# Shaping an antibody against a DUF7352 domain

The target is a DUF7352 domain-containing protein from Pseudomonadota, and the sequence used here may be just one domain of it.

Target sequence: MKTIWKYTLQPDIILEMPAGAEVLSVREQGDEINMWALVDPNAEKEERRFMGFGTGHDVPSAMFKKFIGTAHLQGGSLVFHVFETYL

The site combines strand residues, including Met51 to Phe53 and Ser77 to Phe80, with loops that carry Leu9 to Pro11 and Gly54 to Asp58. The binder is an antibody Fv, with its heavy and light chains each numbered sequentially.

Starting design: VH: EVQLVESGGGLVQPGGSLRLSCAASGFTVSDYPMHWVRQAPGKGLEWVASINPDDGSTYYADSVKGRFTISADTSKNTAYLQMNSLRAEDTAVYYCARDLLDIKKGESYSFDYWGQGTLVTVSS VL: DIQMTQSPSSLSASVGDRVTITCRASQSIWGYLAWYQQKPGKAPKLLIYSIFILQSGVPSRFSGSRSGTDFTLTISSLQPEDFATYYCQQGTVSSYTFGQGTKVEIK

Computed backbone of the complex, before any changes:
């Protein structure tokens, strides 16, 4: 049986996630940026890396595996584009 | 070539006023947020004021709020810092700085170009 | 509202050493943290912005990283030209805060 877990993100973070977890969305909640994933709680854990980048910033695009979403903090004055990256 | 040149520093008595100028070249001040940062002799960096060219919003450190005013004149491509009610603790080298990004391209809240600074001394 | 506590206040190292300087934020880590180098009598120079992005023209021996609320500047192999004072800085649309600085002296 699968469920949905929430992960609190940081600008460059390695998370332990159940293998095969499907990332669903990323969203601001208060002063945090959170990510939701569909997971099998019984699957073995693996490491996955997520990074956030500001608008107009240089980015290491060769490291990008998948775009996850864009979150807005501080009323939109602080913007992060979140990617899953290689380790 | 981007350059920032501060001027208008000098010796002033407590309670006095002074206006600093920051002449910009190589970019248009209406495209980039502009900042003033000061450094007291032998001390670290302290942010003073910022102006956002999009809407003209201004922001100040608590230590100068109500006494200092940042502004910009697009026709002269120059930013200004009007300093009133000066105190001894305002003695510092004053730098102007440009935000890294054109306001239309993004936001960085980081300063990629700095002037060489102008010294303000507040002394009796 | 973020307080930045920078450490150490000074350090002494040899050419070739790995040097690490830390800034600790008092709260939330979602912000654009920058690192600056300042040599005596000169204006500061931007090294790194947005935590880990190297400014154009800055040597690759400089890098930035983060662990929790600790932001780190690393110089992988210290060079004679790297003696300077280093500042971290974090900003929002309305407020900017510098660390108090770290003086790096070459033995």
């Amino acid at each position: 049986m699968k469920t949905i877990w929430k992960y609190t993100l940081q600008p460059d973070i390695i998370l332990e996630m159940p293998a095969g977890a499907e990332v669903l969305s990323v969203r601001e909640q208060g002063d945090e940026i959170n990510m939701w994933a569909l997971v099998d709680p019984n699957a073995e854990k693996e490491e996955r890396r997520f990074m956030g980048f500001g608008t107009g910033h240089d980015v290491p695009s060769a490291m990008f595996k998948k775009f996850i979403g864009t979150a807005h903090l501080q009323g939109g004055s602080l913007v992060f584009h979140v990617f899953e990256t290689y380790l | 070539e981007v350059q920032l040149v501060e001027s208008g520093g000098g010796l002033v008595q407590p309670g006095g006023s002074l206006r600093l100028s920051c002449a910009a070249s190589g970019f248009t001040v209406s495209d980039y947020p502009m900042h003033w940062v000061r450094q007291a002799p032998g001390k670290g960096l302290e942010w003073v004021a910022s102006i956002n060219p999009d809407d003209g919003s201004t922001y100040y450190a608590d230590s100068v709020k109500g006494r200092f005013t940042i502004s910009a004149d697009t026709s002269k491509n120059t930013a200004y810092l009007q300093m009133n009610s000066l105190r001894a603790e305002d003695t510092a080298v004053y730098y102007c700085a440009r935000d890294l990004l054109d306001i239309k391209k993004g936001e960085s809240y980081s300063f990629d170009y700095w002037g060489q600074g102008t010294l303000v001394t507040v002394s009796s | 509202d973020i307080q930045m506590t920078q450490s150490p206040s000074s350090l002494s190292a040899s050419v070739g050493d790995r040097v690490t300087i830390t800034c600790r934020a008092s709260q939330s880590i979602w912000g654009y943290l920058a690192w600056y180098q300042q040599k005596p009598g000169k204006a500061p120079k931007l090294l790194i912005y947005s935590i880990f992005i190297l400014q154009s023209g800055v040597p690759s021996r400089f890098s930035g990283s983060r662990s929790g609320t600790d932001f780190t500047l690393t110089i992988s192999s210290l060079q004679p030209e790297d003696f300077a004072t280093y500042y971290c800085q974090q900003g929002t649309v309305s407020s900017y805060t510098f660390g108090q600085g770290t003086k790096v002296e070459i033995k």

All structures and effects on binding described here are computed predictions, not laboratory measurements.

## Trial 1

What does p.Ile29Leu do in the light chain's CDR-L1? The variant is superior to the starting design by the score and becomes the best design so far.

Light Ile29 only grazes target Pro11, and leucine makes no lasting target contact in this model. Elsewhere, light Tyr49 gains a hydrogen bond to target Asp58. Moving the side chain's branch point away from the backbone may help the loop settle, though the local contacts do not explain the gain.

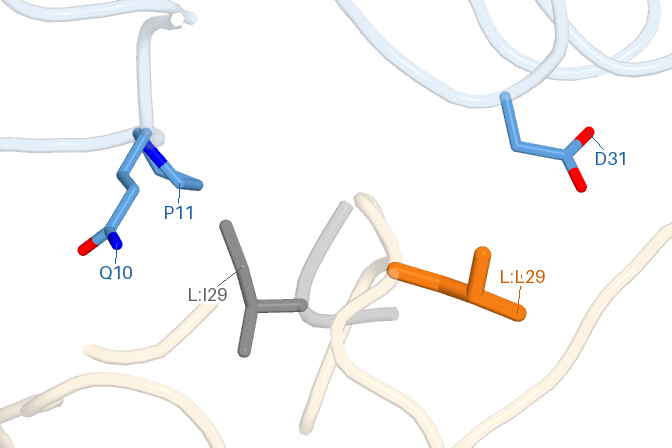
Light p.Ile29Leu near target Gln10, Pro11 and Asp31, with the old side chain gray, the new one orange and the target's residues blue. The close-ups each come from a single predicted structure, whose polar contacts are dashed; the text goes by what most predictions agree on, which may be fewer bonds.

## Trial 2

How does light p.Thr92Asn, in CDR-L3, compare? The score puts it about level with the best design so far, so threonine stays.

Light Thr92 rests against target Gln74, whereas asparagine forms a hydrogen bond with it. Two amides are natural partners, but both can also bond to water, which may be why the exchange brings no clear benefit.

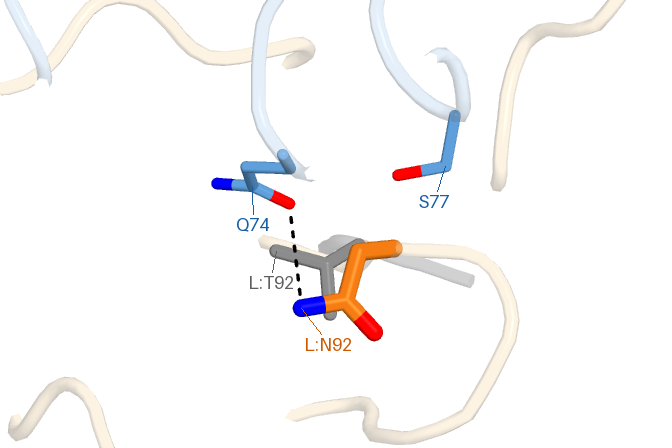
Light p.Thr92Asn with target Gln74 and Ser77.

## Trial 3

What follows from light p.Leu33Pro, in CDR-L1? By the score this design is superior, and the proline is carried forward.

Neither residue has a steady contact with the target. Light Trp30 even loses its hydrogen bond to the backbone of target Leu9, and light Thr92 leaves target Gln74, so the contacts do not account for the result. Proline restricts the backbone and might steady the neighboring light Tyr32, but that is conjecture.

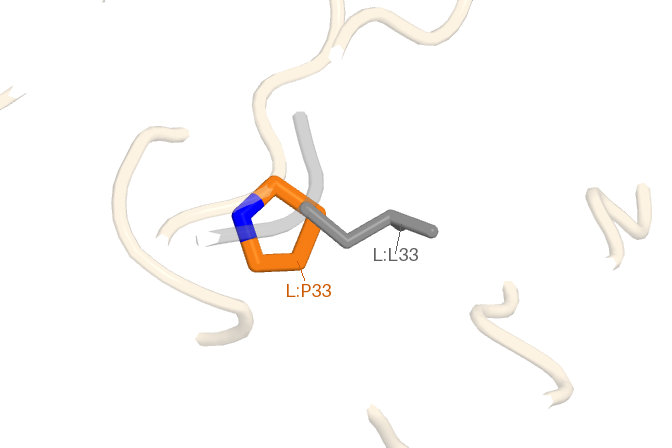
Light p.Leu33Pro, with no target residue close enough to be drawn.

## Trial 4

Where does light p.Tyr32Val, also in CDR-L1, leave the design? It is far inferior by the score, and the swap is dropped.

Light Tyr32 lies against target Gly54, His57, Leu78 and Phe80 and hydrogen-bonds to the backbone of Val79. Valine retains only Phe80. Light Trp30 and Thr92 recover their earlier contacts, and Trp30 adds target Gly52, without making up the difference. The site probably needs tyrosine's reach, with a ring to bridge loop and strand and a hydroxyl to meet the backbone.

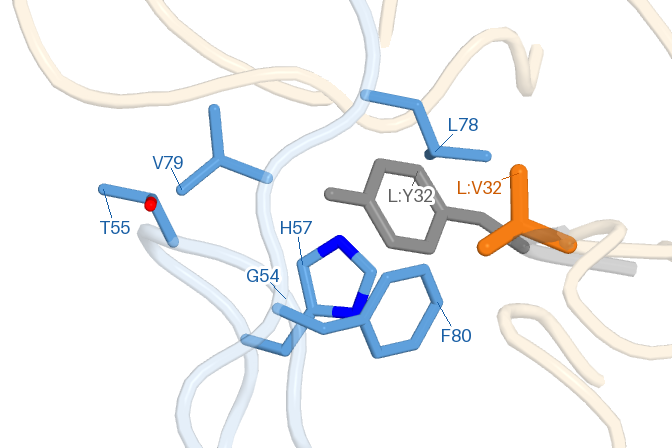
Light p.Tyr32Val with target Gly54, Thr55, His57, Leu78, Val79 and Phe80.

## Trial 5

What is the effect of p.Tyr109Thr in the heavy chain's CDR-H3? The result is far inferior to the best design so far by the score, so tyrosine remains.

Heavy Tyr109 presses on target Ser77 and Leu78 and hydrogen-bonds to the Ser77 backbone. Threonine holds none of these contacts, and new ones from heavy Glu107 to target Thr55 and Val79 do not compensate. Threonine has a hydroxyl too, but apparently on too short a side chain to reach the strand.

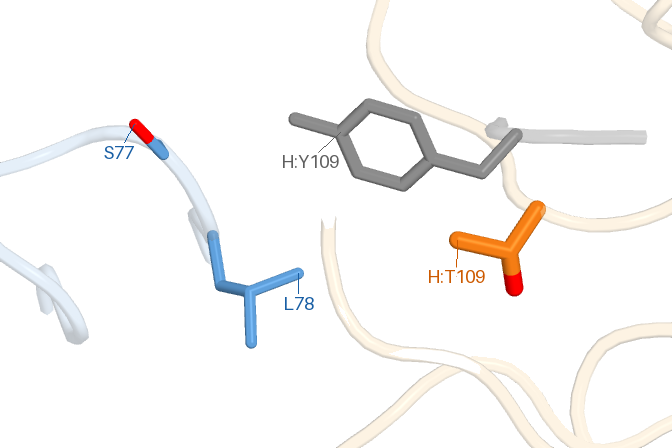
Heavy p.Tyr109Thr with target Ser77 and Leu78.

## Trial 6

How does the light framework swap p.Tyr49Phe fare? It is neither clearly superior nor inferior by the score, and it is not adopted.

Light Tyr49 sits against target His57 and makes hydrogen bonds to Asp58, including its backbone. Phenylalanine keeps the His57 contact but lacks the hydroxyl for those bonds. Light Ser50, Ile51 and Phe52 each lose a contact as well. The bonds to Asp58 therefore seem to add little to predicted binding.

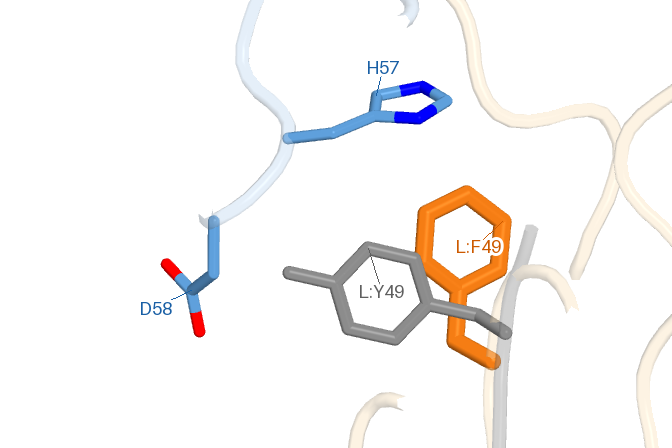
Light p.Tyr49Phe with target His57 and Asp58.

## Trial 7

What happens with heavy p.Ser108Arg, in CDR-H3? The score marks it as far inferior, and serine is retained.

Heavy Ser108 just brushes target His57, while arginine finds no stable partner on the target. The neighbors change more. Heavy Glu107 trades its backbone hydrogen bond to His57 for contacts with target Thr55 and Val79, and heavy Tyr109 loses both its bond and its packing at target Ser77. The long, charged side chain appears to disturb the loop's fit.

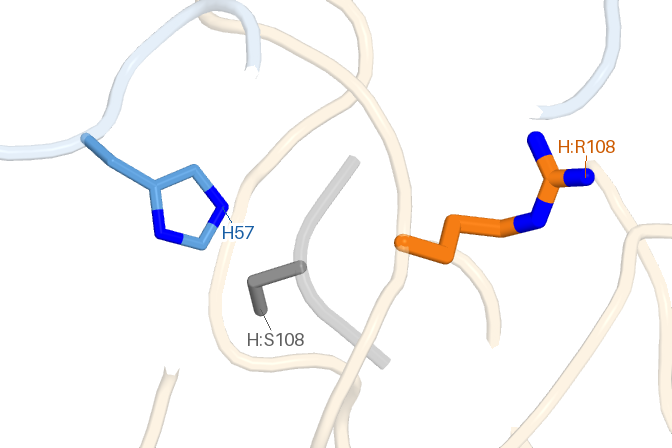
Heavy p.Ser108Arg with target His57.

## Trial 8

How does heavy p.Tyr109Leu perform in CDR-H3? This variant is far inferior by the score and is set aside.

Leucine preserves tyrosine's contact with target Leu78, a reasonable hydrophobic pairing, but gives up the packing and backbone hydrogen bond at Ser77. Light Ile53 also comes away from target His57. Together with the threonine result, this suggests that neither a short polar group nor aliphatic bulk can replace tyrosine.

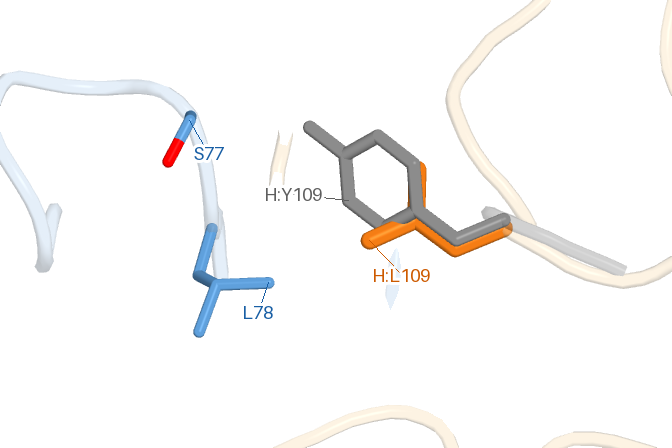
Heavy p.Tyr109Leu with target Ser77 and Leu78.

## Trial 9

And what of heavy p.Tyr109Phe at the same position? It is inferior by the score, though less severely than threonine or leucine, and tyrosine stays.

Without the hydroxyl, the bond to the target Ser77 backbone disappears, and the ring only skims Ser77 and Leu78. Light Arg66 gains hydrogen bonds to target Gln10 and the Asp12 backbone, which do not offset the loss. The series suggests that the ring supplies a useful shape and the hydroxyl holds it against the strand.

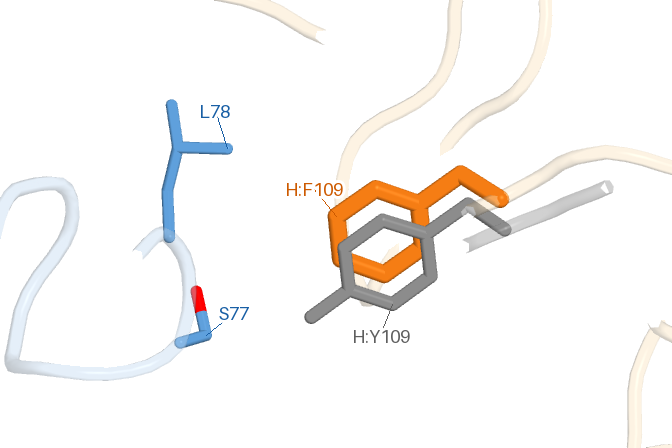
Heavy p.Tyr109Phe with target Ser77 and Leu78.

## Trial 10

What comes of light p.Tyr49Val in the framework? The score is essentially unchanged, and so the best design so far stands.

Valine loses tyrosine's contacts with both target His57 and Asp58, and light Ile53 slips off His57. Heavy Glu107 meanwhile gains a hydrogen bond to the target Val79 backbone, which may partly compensate. With both phenylalanine and valine tolerated, neither the hydroxyl nor the ring looks essential here.

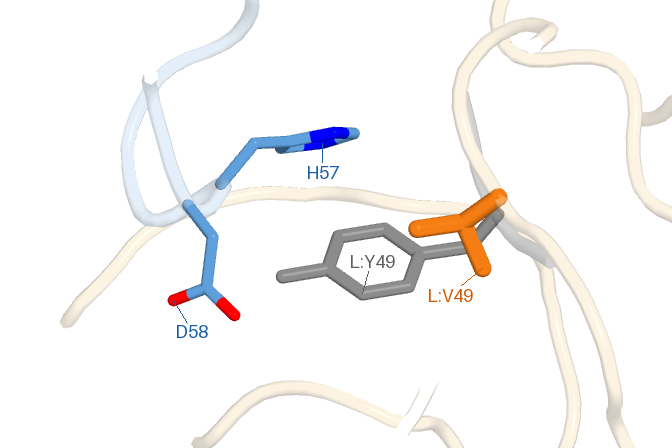
Light p.Tyr49Val with target His57 and Asp58.

## Trial 11

What does heavy p.Leu101Ala bring to CDR-H3? It yields a design that is inferior by the score, and leucine is kept.

Heavy Leu101 covers target Gly56, while alanine makes no sustained contact, and no other contacts change. Glycine has no side chain, so a partner must reach all the way to its backbone. Alanine's methyl group is probably too short.

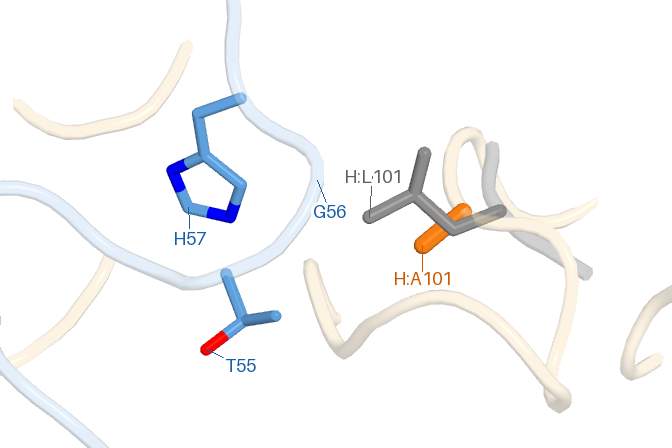
Heavy p.Leu101Ala with target Thr55, Gly56 and His57.

## Trial 12

How does heavy p.Ser108Asn work out in CDR-H3? Judged by the score it is inferior, so the swap is discarded.

Asparagine turns serine's faint touch on target His57 into a hydrogen bond, and light Arg66 gains one to target Gln10. However, light Ile53 loses its contact with His57. Both larger residues tried at heavy position 108 fare worse than serine, which suggests that smallness matters more here than an added bond.

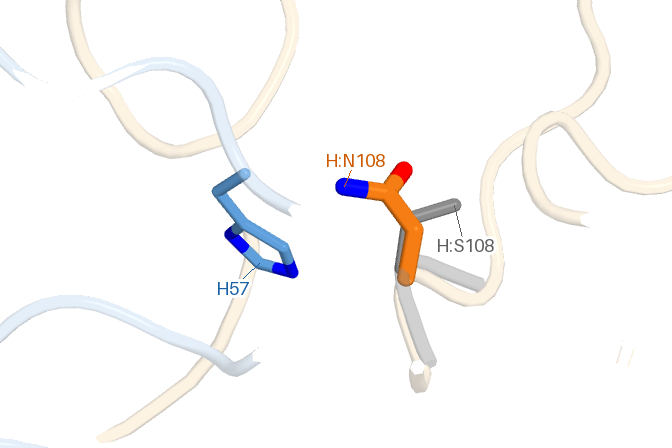
Heavy p.Ser108Asn with target His57.

## Trial 13

What results from heavy p.Leu101Tyr in CDR-H3? The variant proves far inferior by the score and goes no further.

Like leucine, tyrosine lies on target Gly56, and it adds a hydrogen bond to that residue's backbone and a contact with His57. Light Tyr49 loses its bond to the target Asp58 backbone, but trials 6 and 10 lose that bond harmlessly. The contacts leave the drop unexplained. Perhaps the ring crowds the target loop, making leucine a suitable middle size between alanine and tyrosine.

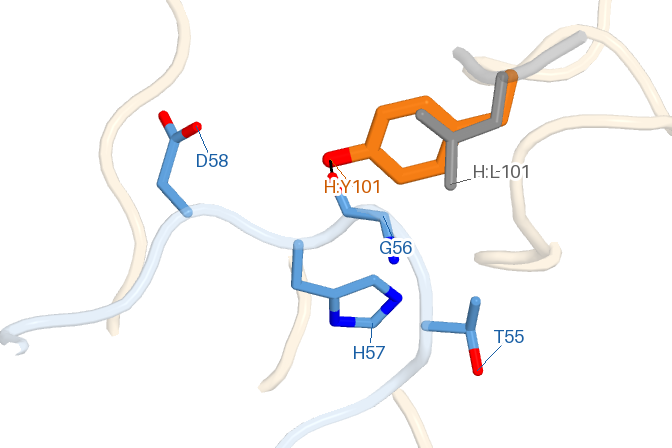
Heavy p.Leu101Tyr with target Thr55, Gly56, His57 and Asp58.

## Trial 14

Where does light p.Ile51Leu, in CDR-L2, stand? By the score it roughly ties with the best design so far, which keeps its isoleucine.

Light Ile51 nestles against target Pro11, whereas leucine hardly meets it. The two side chains are alike in size and hydrophobicity, and loosening this one contact seems to cost little.

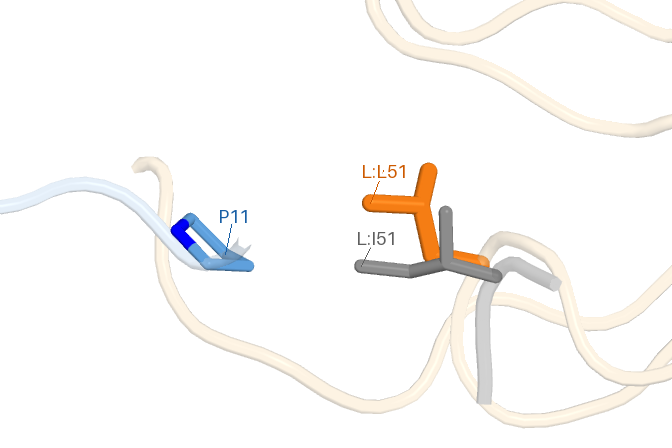
Light p.Ile51Leu with target Pro11.

## Trial 15

What does light p.Ile51Trp do in CDR-L2? The design is superior by the score, and the swap is kept.

Tryptophan exchanges isoleucine's contact with target Pro11 for contacts with Asp12 and Met51. Light Phe52 gives up Met51, and heavy Tyr109 stops packing on target Ser77 while keeping its hydrogen bond. Heavy Glu107 gains a bond to the target Val79 backbone. The broad indole ring probably covers surface that isoleucine and leucine cannot reach, and methionine's flexible, nonpolar side chain suits an aromatic partner.

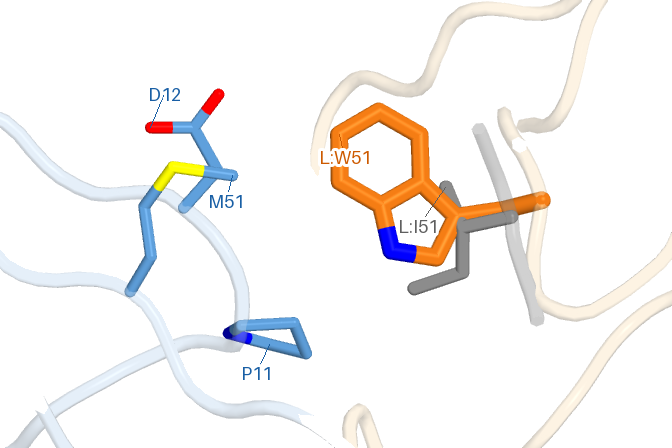
Light p.Ile51Trp with target Pro11, Asp12 and Met51.

## The resulting design

The best design overall carries light p.Ile29Leu/p.Leu33Pro/p.Ile51Trp, with the heavy chain unchanged. It is far superior to the start by the score, and its interface is predicted with confidence. In this model, light Leu29 also rests against target Gln10.

Final design: VH: EVQLVESGGGLVQPGGSLRLSCAASGFTVSDYPMHWVRQAPGKGLEWVASINPDDGSTYYADSVKGRFTISADTSKNTAYLQMNSLRAEDTAVYYCARDLLDIKKGESYSFDYWGQGTLVTVSS VL: DIQMTQSPSSLSASVGDRVTITCRASQSLWGYPAWYQQKPGKAPKLLIYSWFILQSGVPSRFSGSRSGTDFTLTISSLQPEDFATYYCQQGTVSSYTFGQGTKVEIK

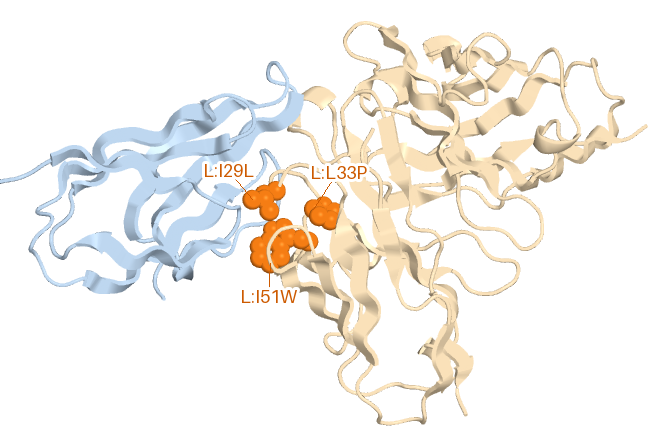
The whole final complex, with the target pale blue, the binder pale orange and the side chains that differ from the start as orange spheres.

## What this target wants from a binder

The predictions favor two tyrosines, light Tyr32 and heavy Tyr109, that pack on the target's Ser77 to Phe80 strand and hydrogen-bond to its backbone. They also favor a medium-sized hydrophobic residue at heavy 101 over target Gly56, a small residue at heavy 108, and tryptophan at light 51 against target Asp12 and Met51. Light Trp30 makes broad contact around target Leu9 to Pro11, Ile33, Leu73 and Phe80, although no swap tests its importance.

Leucine at light 29 and proline at light 33 are favored too, possibly through loop shape, while light 49 and 92 tolerate the swaps tried. The models argue against shrinking either key tyrosine, removing the hydroxyl of heavy Tyr109, enlarging heavy Ser108, or making heavy Leu101 much smaller or larger. An extra hydrogen bond alone is no reason to expect tighter binding.